# Minibinder substitutions against an Nlp family transcriptional regulator

The target was an Nlp family transcriptional regulator from Rhodospirillales, or possibly one domain of it.

Target sequence: MALANQHPEDVKAAVRKTGITLTALGIRAGIPGATVRKCLYTPCPKGNRVVADYLGLDLFALWPEWYDRDGNRLSSRSRKTSAARSAGHRQKAAAA

Starting binder sequence: PPGIYQLLKDMDPEERRRTAIAFVKEQAAKSPPMMRLAIRAAKKAMSEEEQEEFRREVARELQ

Here is the predicted structure of the unmutated complex.
Amino acid sequence: MALANQHPEDVKAAVRKTGITLTALGIRAGIPGATVRKCLYTPCPKGNRVVADYLGLDLFALWPEWYDRDGNRLSSRSRKTSAARSAGHRQKAAAA
Amino acid sequence: PPGIYQLLKDMDPEERRRTAIAFVKEQAAKSPPMMRLAIRAAKKAMSEEEQEEFRREVARELQ
């Protein structure tokens, strides 16, 4: 029942094994490399879309904790499941 | 273009499994990490029964 985000290291490895870095991916897409790296740990639509398009996967397929089946950002309650990325305070600050 | 989940969710179970296997093979040729992500992505469109059959078929086709 509960769906989990792909682990940031798994996503990073998938990109690196195709022969480019996240920074290079960012340059190709016209966004900062830091944004591409950060988007693996916290919802960042521009970065998330760039990574998803590059890998040929849906936002939901990569980050079901952050995006619904249609690719729309989930509510702030969904962000509580980000314990693997940071300790608890982020849920309050990251809510959009 | 739609990602693999969007493509698979509207198929019947047999076609879904065949399409998912083809996708996984394509991604596996790129790298083992891509294969793993592809398998997990495809499973999101499947029932538990479909996932069990899919897992067995992946093992036969890819290792």

All structures and binding effects described here were predicted by computation, and none was measured in an experiment.

## 1. Lys43→Gln

Binder Lys43, in helix 3, had no steady contact with the target. Relative to the starting design, Lys43→Gln was predicted to benefit binding. This candidate became the parent, the best design so far and the basis for further substitutions.

Gln43 made no steady contact either. Binder Leu37 gained a backbone hydrogen bond to target Gln6 and packing against target Asp10 and Val11, while binder Arg40 lost its hydrogen bond to that glutamine. The benefit was presumably indirect.

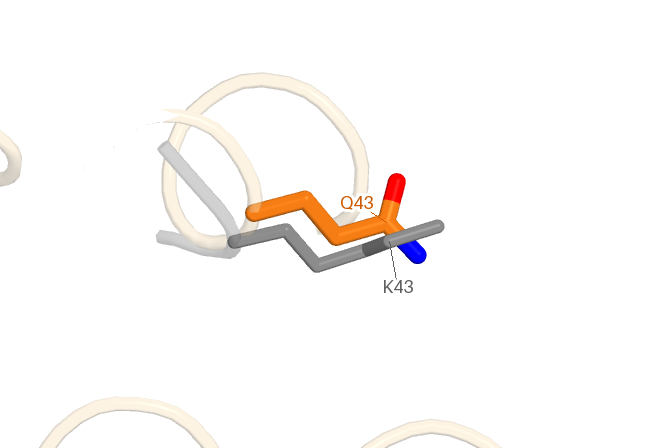
Lys43→Gln, with the old side chain gray and the new one orange; target residues, blue in close-ups, are too distant to appear here. The close-ups each come from a single predicted structure, whose polar contacts are dashed; the text follows the consensus of the predictions, so the two can differ.

## 2. Leu37→Ile

Binder Leu37, in helix 3, lay against target Gln6, Asp10, Val11 and Leu57. With Leu37→Ile, the modelled interaction was undermined, and the parent was kept.

Isoleucine preserved these contacts except the one with target Leu57, and binder Pro33 shifted from target Lys17 to Asp10. Branching closer to the backbone may have shortened the side chain's reach across this hydrophobic patch.

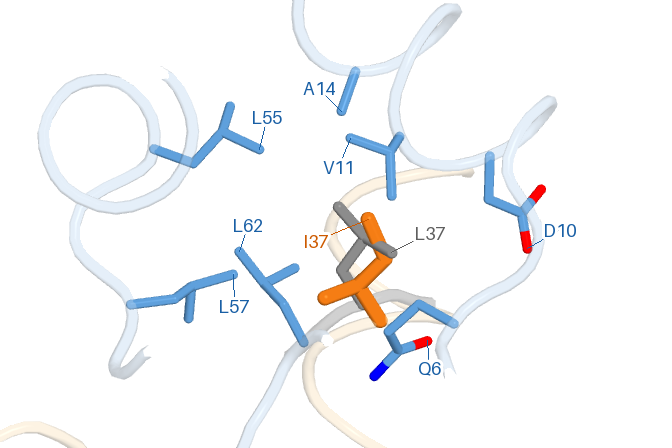
Leu37→Ile among target Gln6, Asp10, Val11 and Leu57.

## 3. Arg40→His + Ala41→Val

Helix 3 of the binder was changed by Arg40→His + Ala41→Val. Arg40 had packed against target Gln6 and formed a salt bridge with target Asp10, while Ala41 had only grazed target Gln6, Leu57 and Ala61. What followed was a large predicted impairment of binding, so neither substitution was retained.

His40 still met target Gln6 but made no salt bridge. Val41 pressed against target Leu57 and Ala61, and binder Leu37 lost its backbone hydrogen bond. Lost charge pairing, crowding by valine or both could have been responsible.

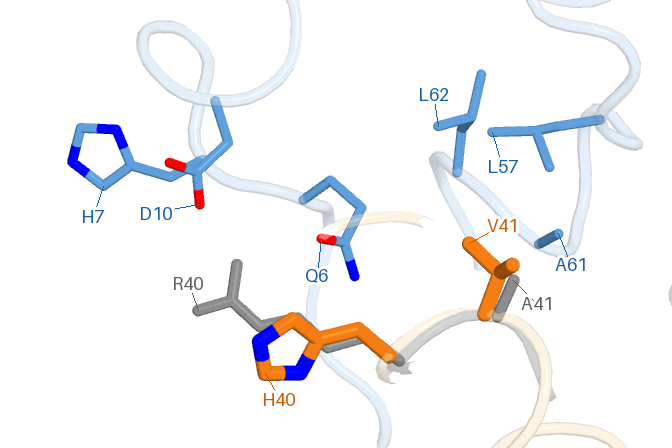
Arg40→His + Ala41→Val near target Gln6, Asp10, Leu57 and Ala61.

## 4. Lys44→Val

Binder Lys44, in helix 3, rested on target Ala61 and Pro64. Lys44→Val was expected to be beneficial for binding, and this candidate became the parent.

Val44 packed against target Leu3, Phe60 and Ala61, a nonpolar surface that probably suited a compact hydrophobic residue better than a long, charged one. Binder Arg40 also exchanged its salt bridge for hydrogen bonds to target Gln6 and the backbone of target Ala4 and Asn5.

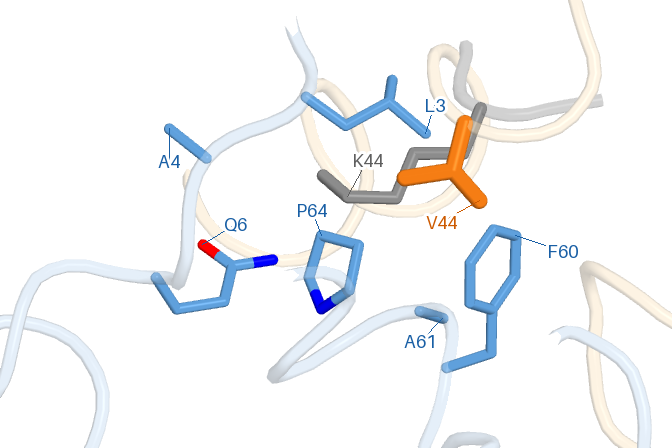
Lys44→Val beside target Leu3, Phe60, Ala61 and Pro64.

## 5. Tyr5→Leu

Binder Tyr5, in helix 1, contacted target Asp58, Phe60 and Arg69. Due to Tyr5→Leu, the predicted interaction was severely undermined, and the tyrosine stayed.

Leu5 kept a backbone hydrogen bond to target Asp58 but packed only against target Phe60 and Ala61. Binder Gln6 lost its own backbone bond to that aspartate. The broad aromatic ring likely spanned this surface in a way that leucine could not.

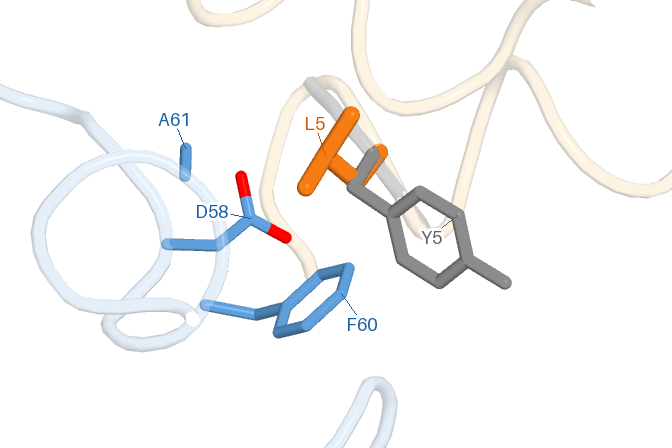
Tyr5→Leu near target Asp58, Phe60 and Ala61, with the old binder laid onto the new pose.

## 6. Leu37→Glu + Glu48→Val

The binder received Leu37→Glu + Glu48→Val. Leu37 had touched target Gln6, Asp10, Val11, Ala14 and Leu57, whereas Glu48, in helix 4, had scarcely reached target Met1. Predicted binding was greatly impaired, and the pair was dropped.

The candidate could not be placed reliably on the target. A carboxylate in a largely hydrophobic site beside target Asp10 was a plausible cause, although neither substitution was tested alone.

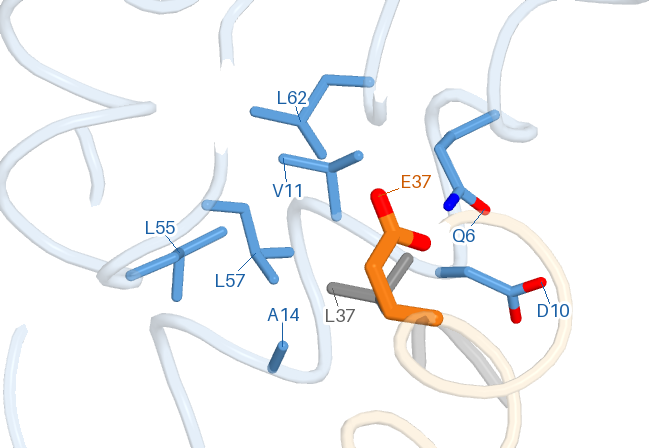
Leu37→Glu laid onto the parent's pose, among target Asp10, Val11, Ala14 and Leu57.

## 7. Gly3→Pro + Leu37→Ile

Binder Gly3, in the loop before helix 1, only brushed target Asp58, and binder Leu37 lay against target Gln6, Asp10, Val11, Ala14 and Leu57. Relative to the parent, Gly3→Pro + Leu37→Ile was predicted to benefit binding, and both substitutions were carried forward.

Pro3 packed against target Leu57 and Asp58, while Ile37 gave up target Ala14 and Leu57. Binder Ala41 settled against target Ala61, and binder Arg40 bonded to target His7 in place of the Ala4 and Asn5 backbone. Proline may have stiffened the loop and covered the leucine that Ile37 no longer reached. Isoleucine alone had fared worse in candidate 2, but on a different parent, so the credit could not be firmly assigned.

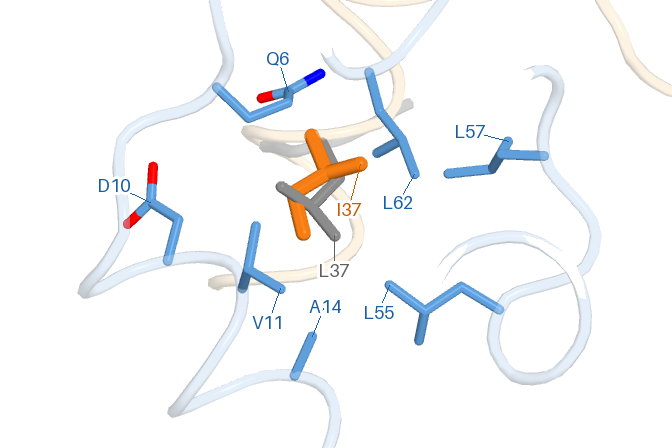
Leu37→Ile with target Gln6, Asp10, Val11, Ala14 and Leu57.

## 8. Ser31→Arg

Binder Ser31, in the loop before helix 3, sat against target Lys17. Ser31→Arg strongly undermined the computed interaction and was not adopted.

Arg31 lay against target Thr18 instead. Farther away, binder Ala41 lost contact with target Ala61, as did binder Val44 with target Pro64. A long, positive side chain beside a target lysine may have nudged helix 3 out of position.

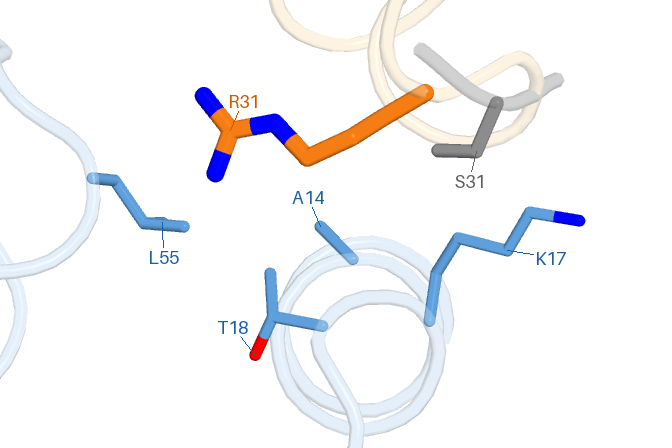
Ser31→Arg near target Ala14, Lys17, Thr18 and Leu55.

## 9. Pro3→Ser + Arg40→Phe

The binder was altered by Pro3→Ser + Arg40→Phe. Pro3 had covered target Leu57 and Asp58, and Arg40 had packed against target Gln6 and hydrogen-bonded to target His7. A large predicted loss of binding followed, and the parent stood.

No dependable binding pose emerged. Serine would offer less nonpolar surface and rigidity than proline, and phenylalanine could not replace arginine's side-chain hydrogen bonding, so both may have contributed.

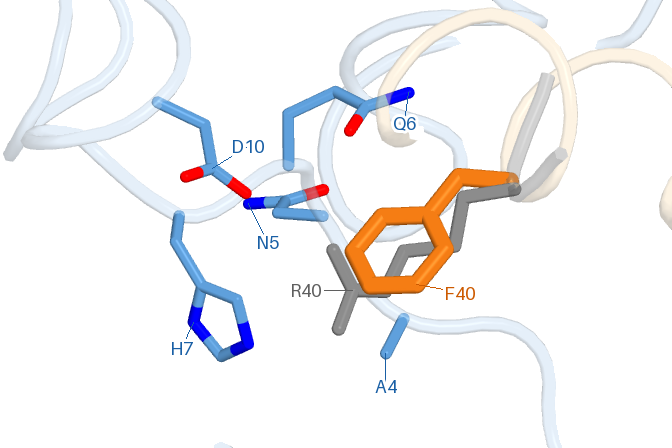
Arg40→Phe laid onto the parent's pose, beside target Gln6, His7 and Asp10.

## 10. Ile37→Arg

Binder Ile37 nestled against target Gln6, Asp10 and Val11. Ile37→Arg was expected to be highly detrimental to binding, and isoleucine was retained.

The complex was too uncertain for contacts to be assigned. Despite the nearby target Asp10, arginine was probably too long and polar for this site. Together with candidate 6, this suggested that neither charge suited the position.

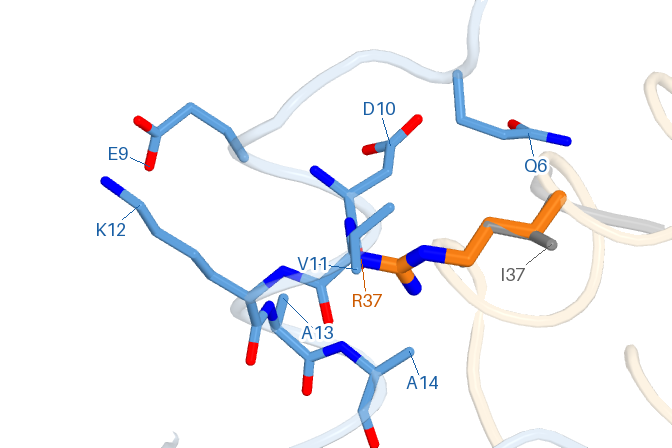
Ile37→Arg laid onto the parent's pose, among target Gln6, Asp10, Val11 and Ala14.

## 11. Ser31→Ala + Ala41→Trp

Binder Ser31 touched target Lys17, and binder Ala41 touched target Ala61. Due to Ser31→Ala + Ala41→Trp, the modelled interaction was greatly weakened, and the candidate was set aside.

There was no trustworthy pose to inspect. Tryptophan may have been too bulky where helix 3 approached the target closely, though losing the serine hydroxyl could also have mattered.

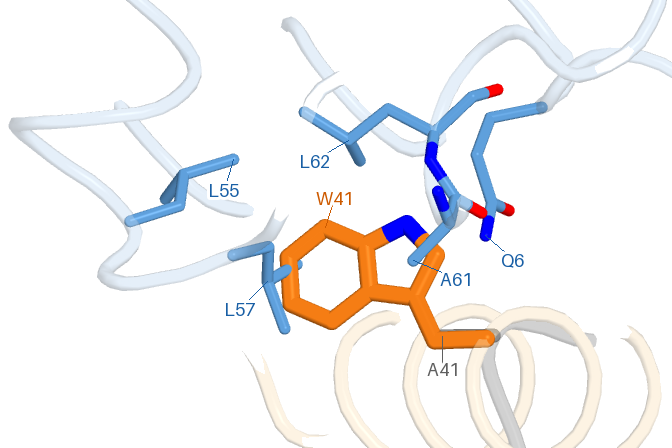
Ala41→Trp laid onto the parent's pose, near target Gln6, Leu57, Ala61 and Leu62.

## 12. Val44→Arg

Val44→Arg changed the binder residue that lay against target Leu3, Phe60, Ala61 and Pro64. The predicted result was a large impairment of binding, so valine remained.

Arg44 packed only against target Phe60 and Pro64. Near the binder's N-terminus, Pro3 left target Leu57, and binder Tyr5 and Gln6 lost hydrogen bonds to target Arg69 and Asp58, respectively. A large charged group on this nonpolar patch apparently disturbed neighboring contacts too.

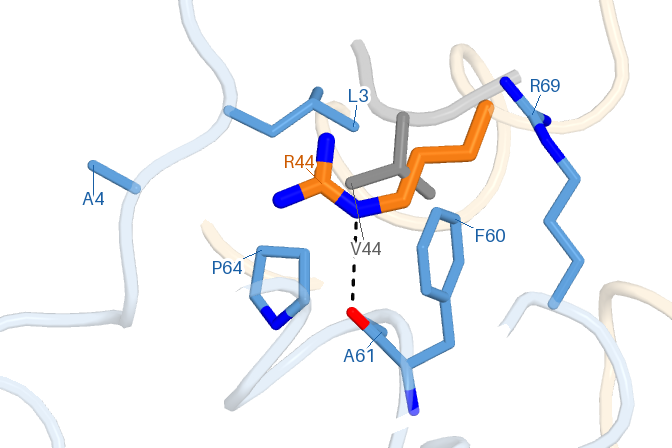
Val44→Arg with target Leu3, Phe60, Ala61 and Pro64.

## 13. Arg40→Phe

Binder Arg40 lay along target Gln6 and hydrogen-bonded to target His7. Relative to the parent, Arg40→Phe was predicted to be detrimental to binding and was not kept.

Phe40 made only glancing contact with target Gln6, and binder Glu48 lost its bond to the backbone of target Met1. This polar stretch probably favored a flexible hydrogen-bond donor. The setback was smaller than in candidate 9, suggesting that Pro3→Ser had added to the damage there.

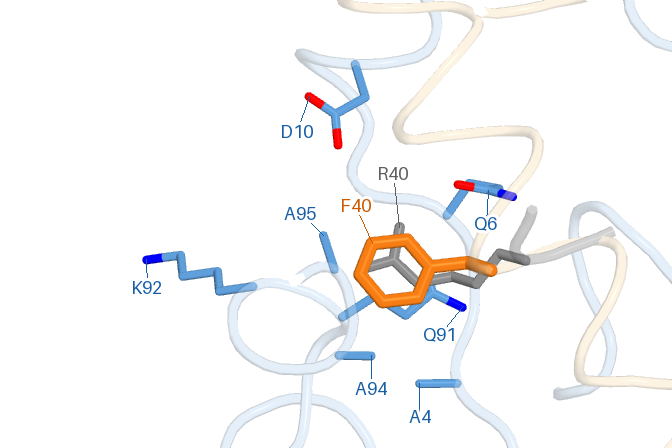
Arg40→Phe near target Ala4, Gln6 and Asp10, with C-terminal target residues including Gln91 and Lys92.

## 14. Ser31→Asp

In the parent, binder Ser31 rested against target Lys17. With Ser31→Asp, the computed interaction was heavily undermined, and serine was retained.

Asp31 still touched target Lys17 but formed no salt bridge. Binder Ala41 lost target Ala61, while binder Arg40 gained a bond to the backbone of target Asn5. These shifts did not readily explain so large an effect. Since arginine had also fared poorly, the loop may have needed a small, uncharged residue.

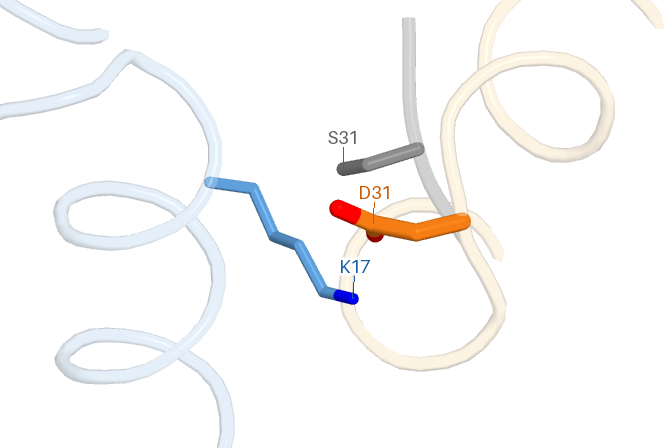
Ser31→Asp beside target Lys17.

## 15. Glu48→Arg

Helix 4 of the binder was changed by Glu48→Arg, at a residue that had hydrogen-bonded to the backbone of target Met1. Essentially no net effect on binding was predicted, and the parent was kept.

Arg48 hardly reached target Met1, and binder Val44 lost contact with target Pro64. Tolerance of a charge reversal suggested that the bond to the target's chain end contributed little.

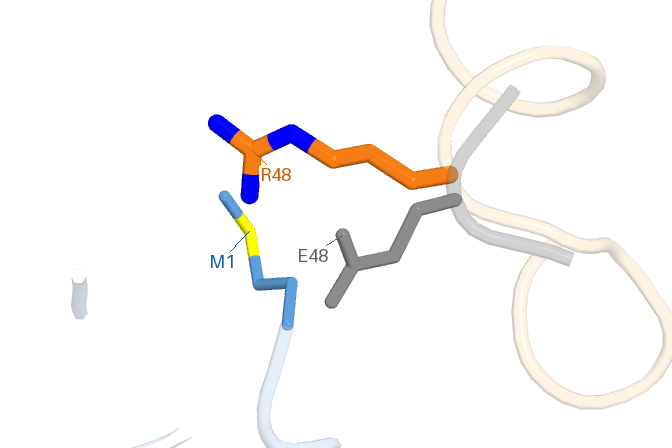
Glu48→Arg beside target Met1.

## 16. Pro33→Gly + Val44→Arg

Binder Pro33, early in helix 3, contacted target Asp10, Ala13 and Ala14, and binder Val44 covered target Leu3, Phe60, Ala61 and Pro64. Pro33→Gly + Val44→Arg was expected to be very harmful to binding, and the pair was discarded.

Gly33 only skimmed target Asp10. Arg44 hydrogen-bonded to the backbone of target Ala4, Phe60 and Ala61 but lost target Leu3. Arginine alone had caused a large setback in candidate 12, so any added cost of glycine's flexibility and reduced packing remained unclear.

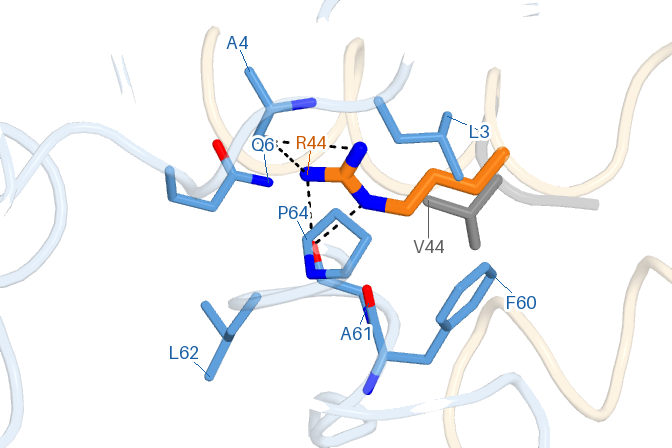
Val44→Arg among target Leu3, Ala4, Phe60, Ala61 and Pro64.

## 17. Glu48→Pro

Binder Glu48 touched the target through its hydrogen bond to the Met1 backbone. Glu48→Pro left the predicted interaction largely undisturbed, and the parent stayed in place.

Pro48 lost the bond and made only marginal contact with target Met1. As with arginine, the likely explanation was that this position lay at the edge of the interface.

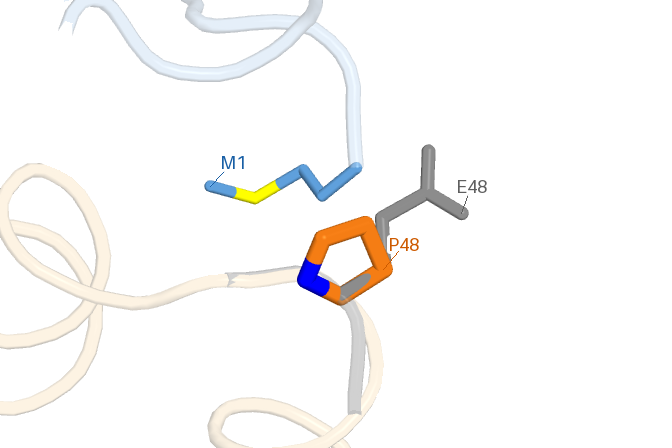
Glu48→Pro near target Met1, with the old binder laid onto the new pose.

## 18. Ala41→Gly

Ala41→Gly removed the binder methyl group that faced target Ala61. What followed was little net change in predicted binding, and alanine was kept.

Gly41 lightly touched target Gln6 and Ala61, and binder Tyr5 lost its hydrogen bond to target Arg69. Neither that bond nor the methyl contact appeared essential.

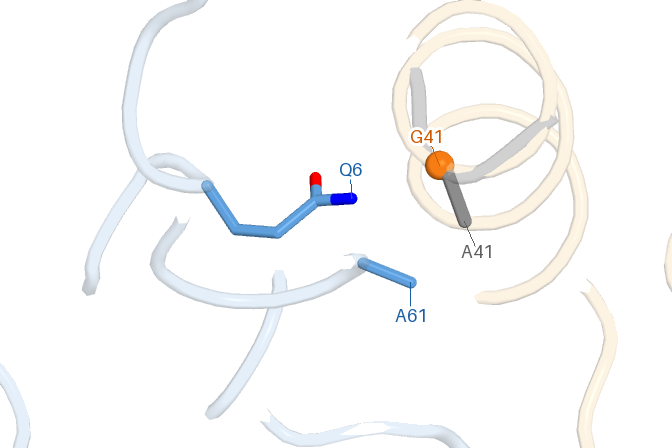
Ala41→Gly with target Gln6 and Ala61.

## 19. Ala41→Lys

Binder Ala41 sat against target Ala61. Relative to the parent, Ala41→Lys was predicted to be strongly detrimental to binding and was rejected.

No reliable arrangement of the complex was obtained. Lysine probably brought too much bulk, as well as a charge, into a tight nonpolar space. Every candidate that enlarged this residue fared far worse, although only lysine was tested alone.

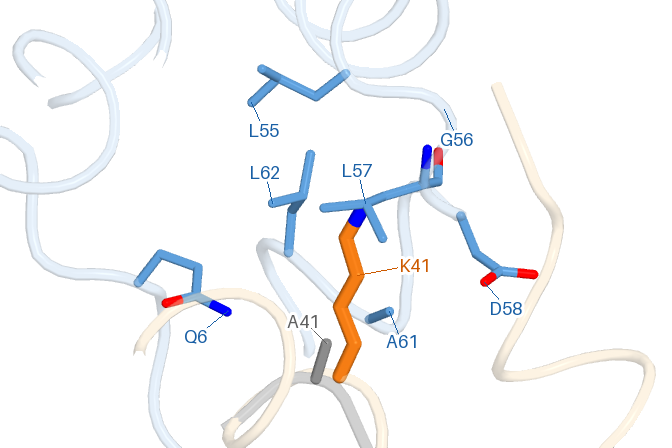
Ala41→Lys laid onto the parent's pose, near target Leu57, Asp58, Ala61 and Leu62.

## Final design and what the predictions favored

Candidate 7 was the best overall, carrying Gly3→Pro + Leu37→Ile + Lys43→Gln + Lys44→Val. Its predicted binding was far better than that of the starting design, and its interface was modelled with confidence.

Final binder sequence: PPPIYQLLKDMDPEERRRTAIAFVKEQAAKSPPMMRIAIRAAQVAMSEEEQEEFRREVARELQ

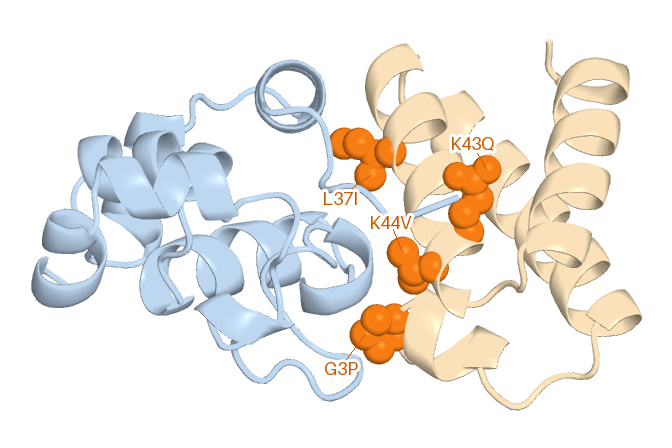
The final complex, with the target pale blue, the binder pale orange and side chains that differ from the start as orange spheres.

Binder helix 3 carried much of the interface. The predictions favored a compact hydrophobic residue at position 44, against target Leu3, Phe60, Ala61 and Pro64, and an aliphatic one at 37, beside target Val11. They also favored a hydrogen-bonding arginine at 40, near target Gln6 and His7, and alanine or glycine at 41. Glutamine was preferred to lysine at 43, without direct contact. Binder Pro33 packed against the target and binder Arg36 formed a salt bridge with target Asp10, but neither was tested individually.

The binder's N-terminal segment supplied the other main contact area, with backbone hydrogen bonds from residues 4 to 6 to target Asp58. Here the predictions favored proline at 3, against target Leu57, and tyrosine at 5, across target Phe60 and Arg69. Elsewhere on the binder, serine was the preferred residue at 31, while position 48 tolerated very different side chains.

The predictions argued against charge at binder positions 31, 37 and 44, bulk at 41, and giving up the aromatic ring at 5 or the arginine at 40.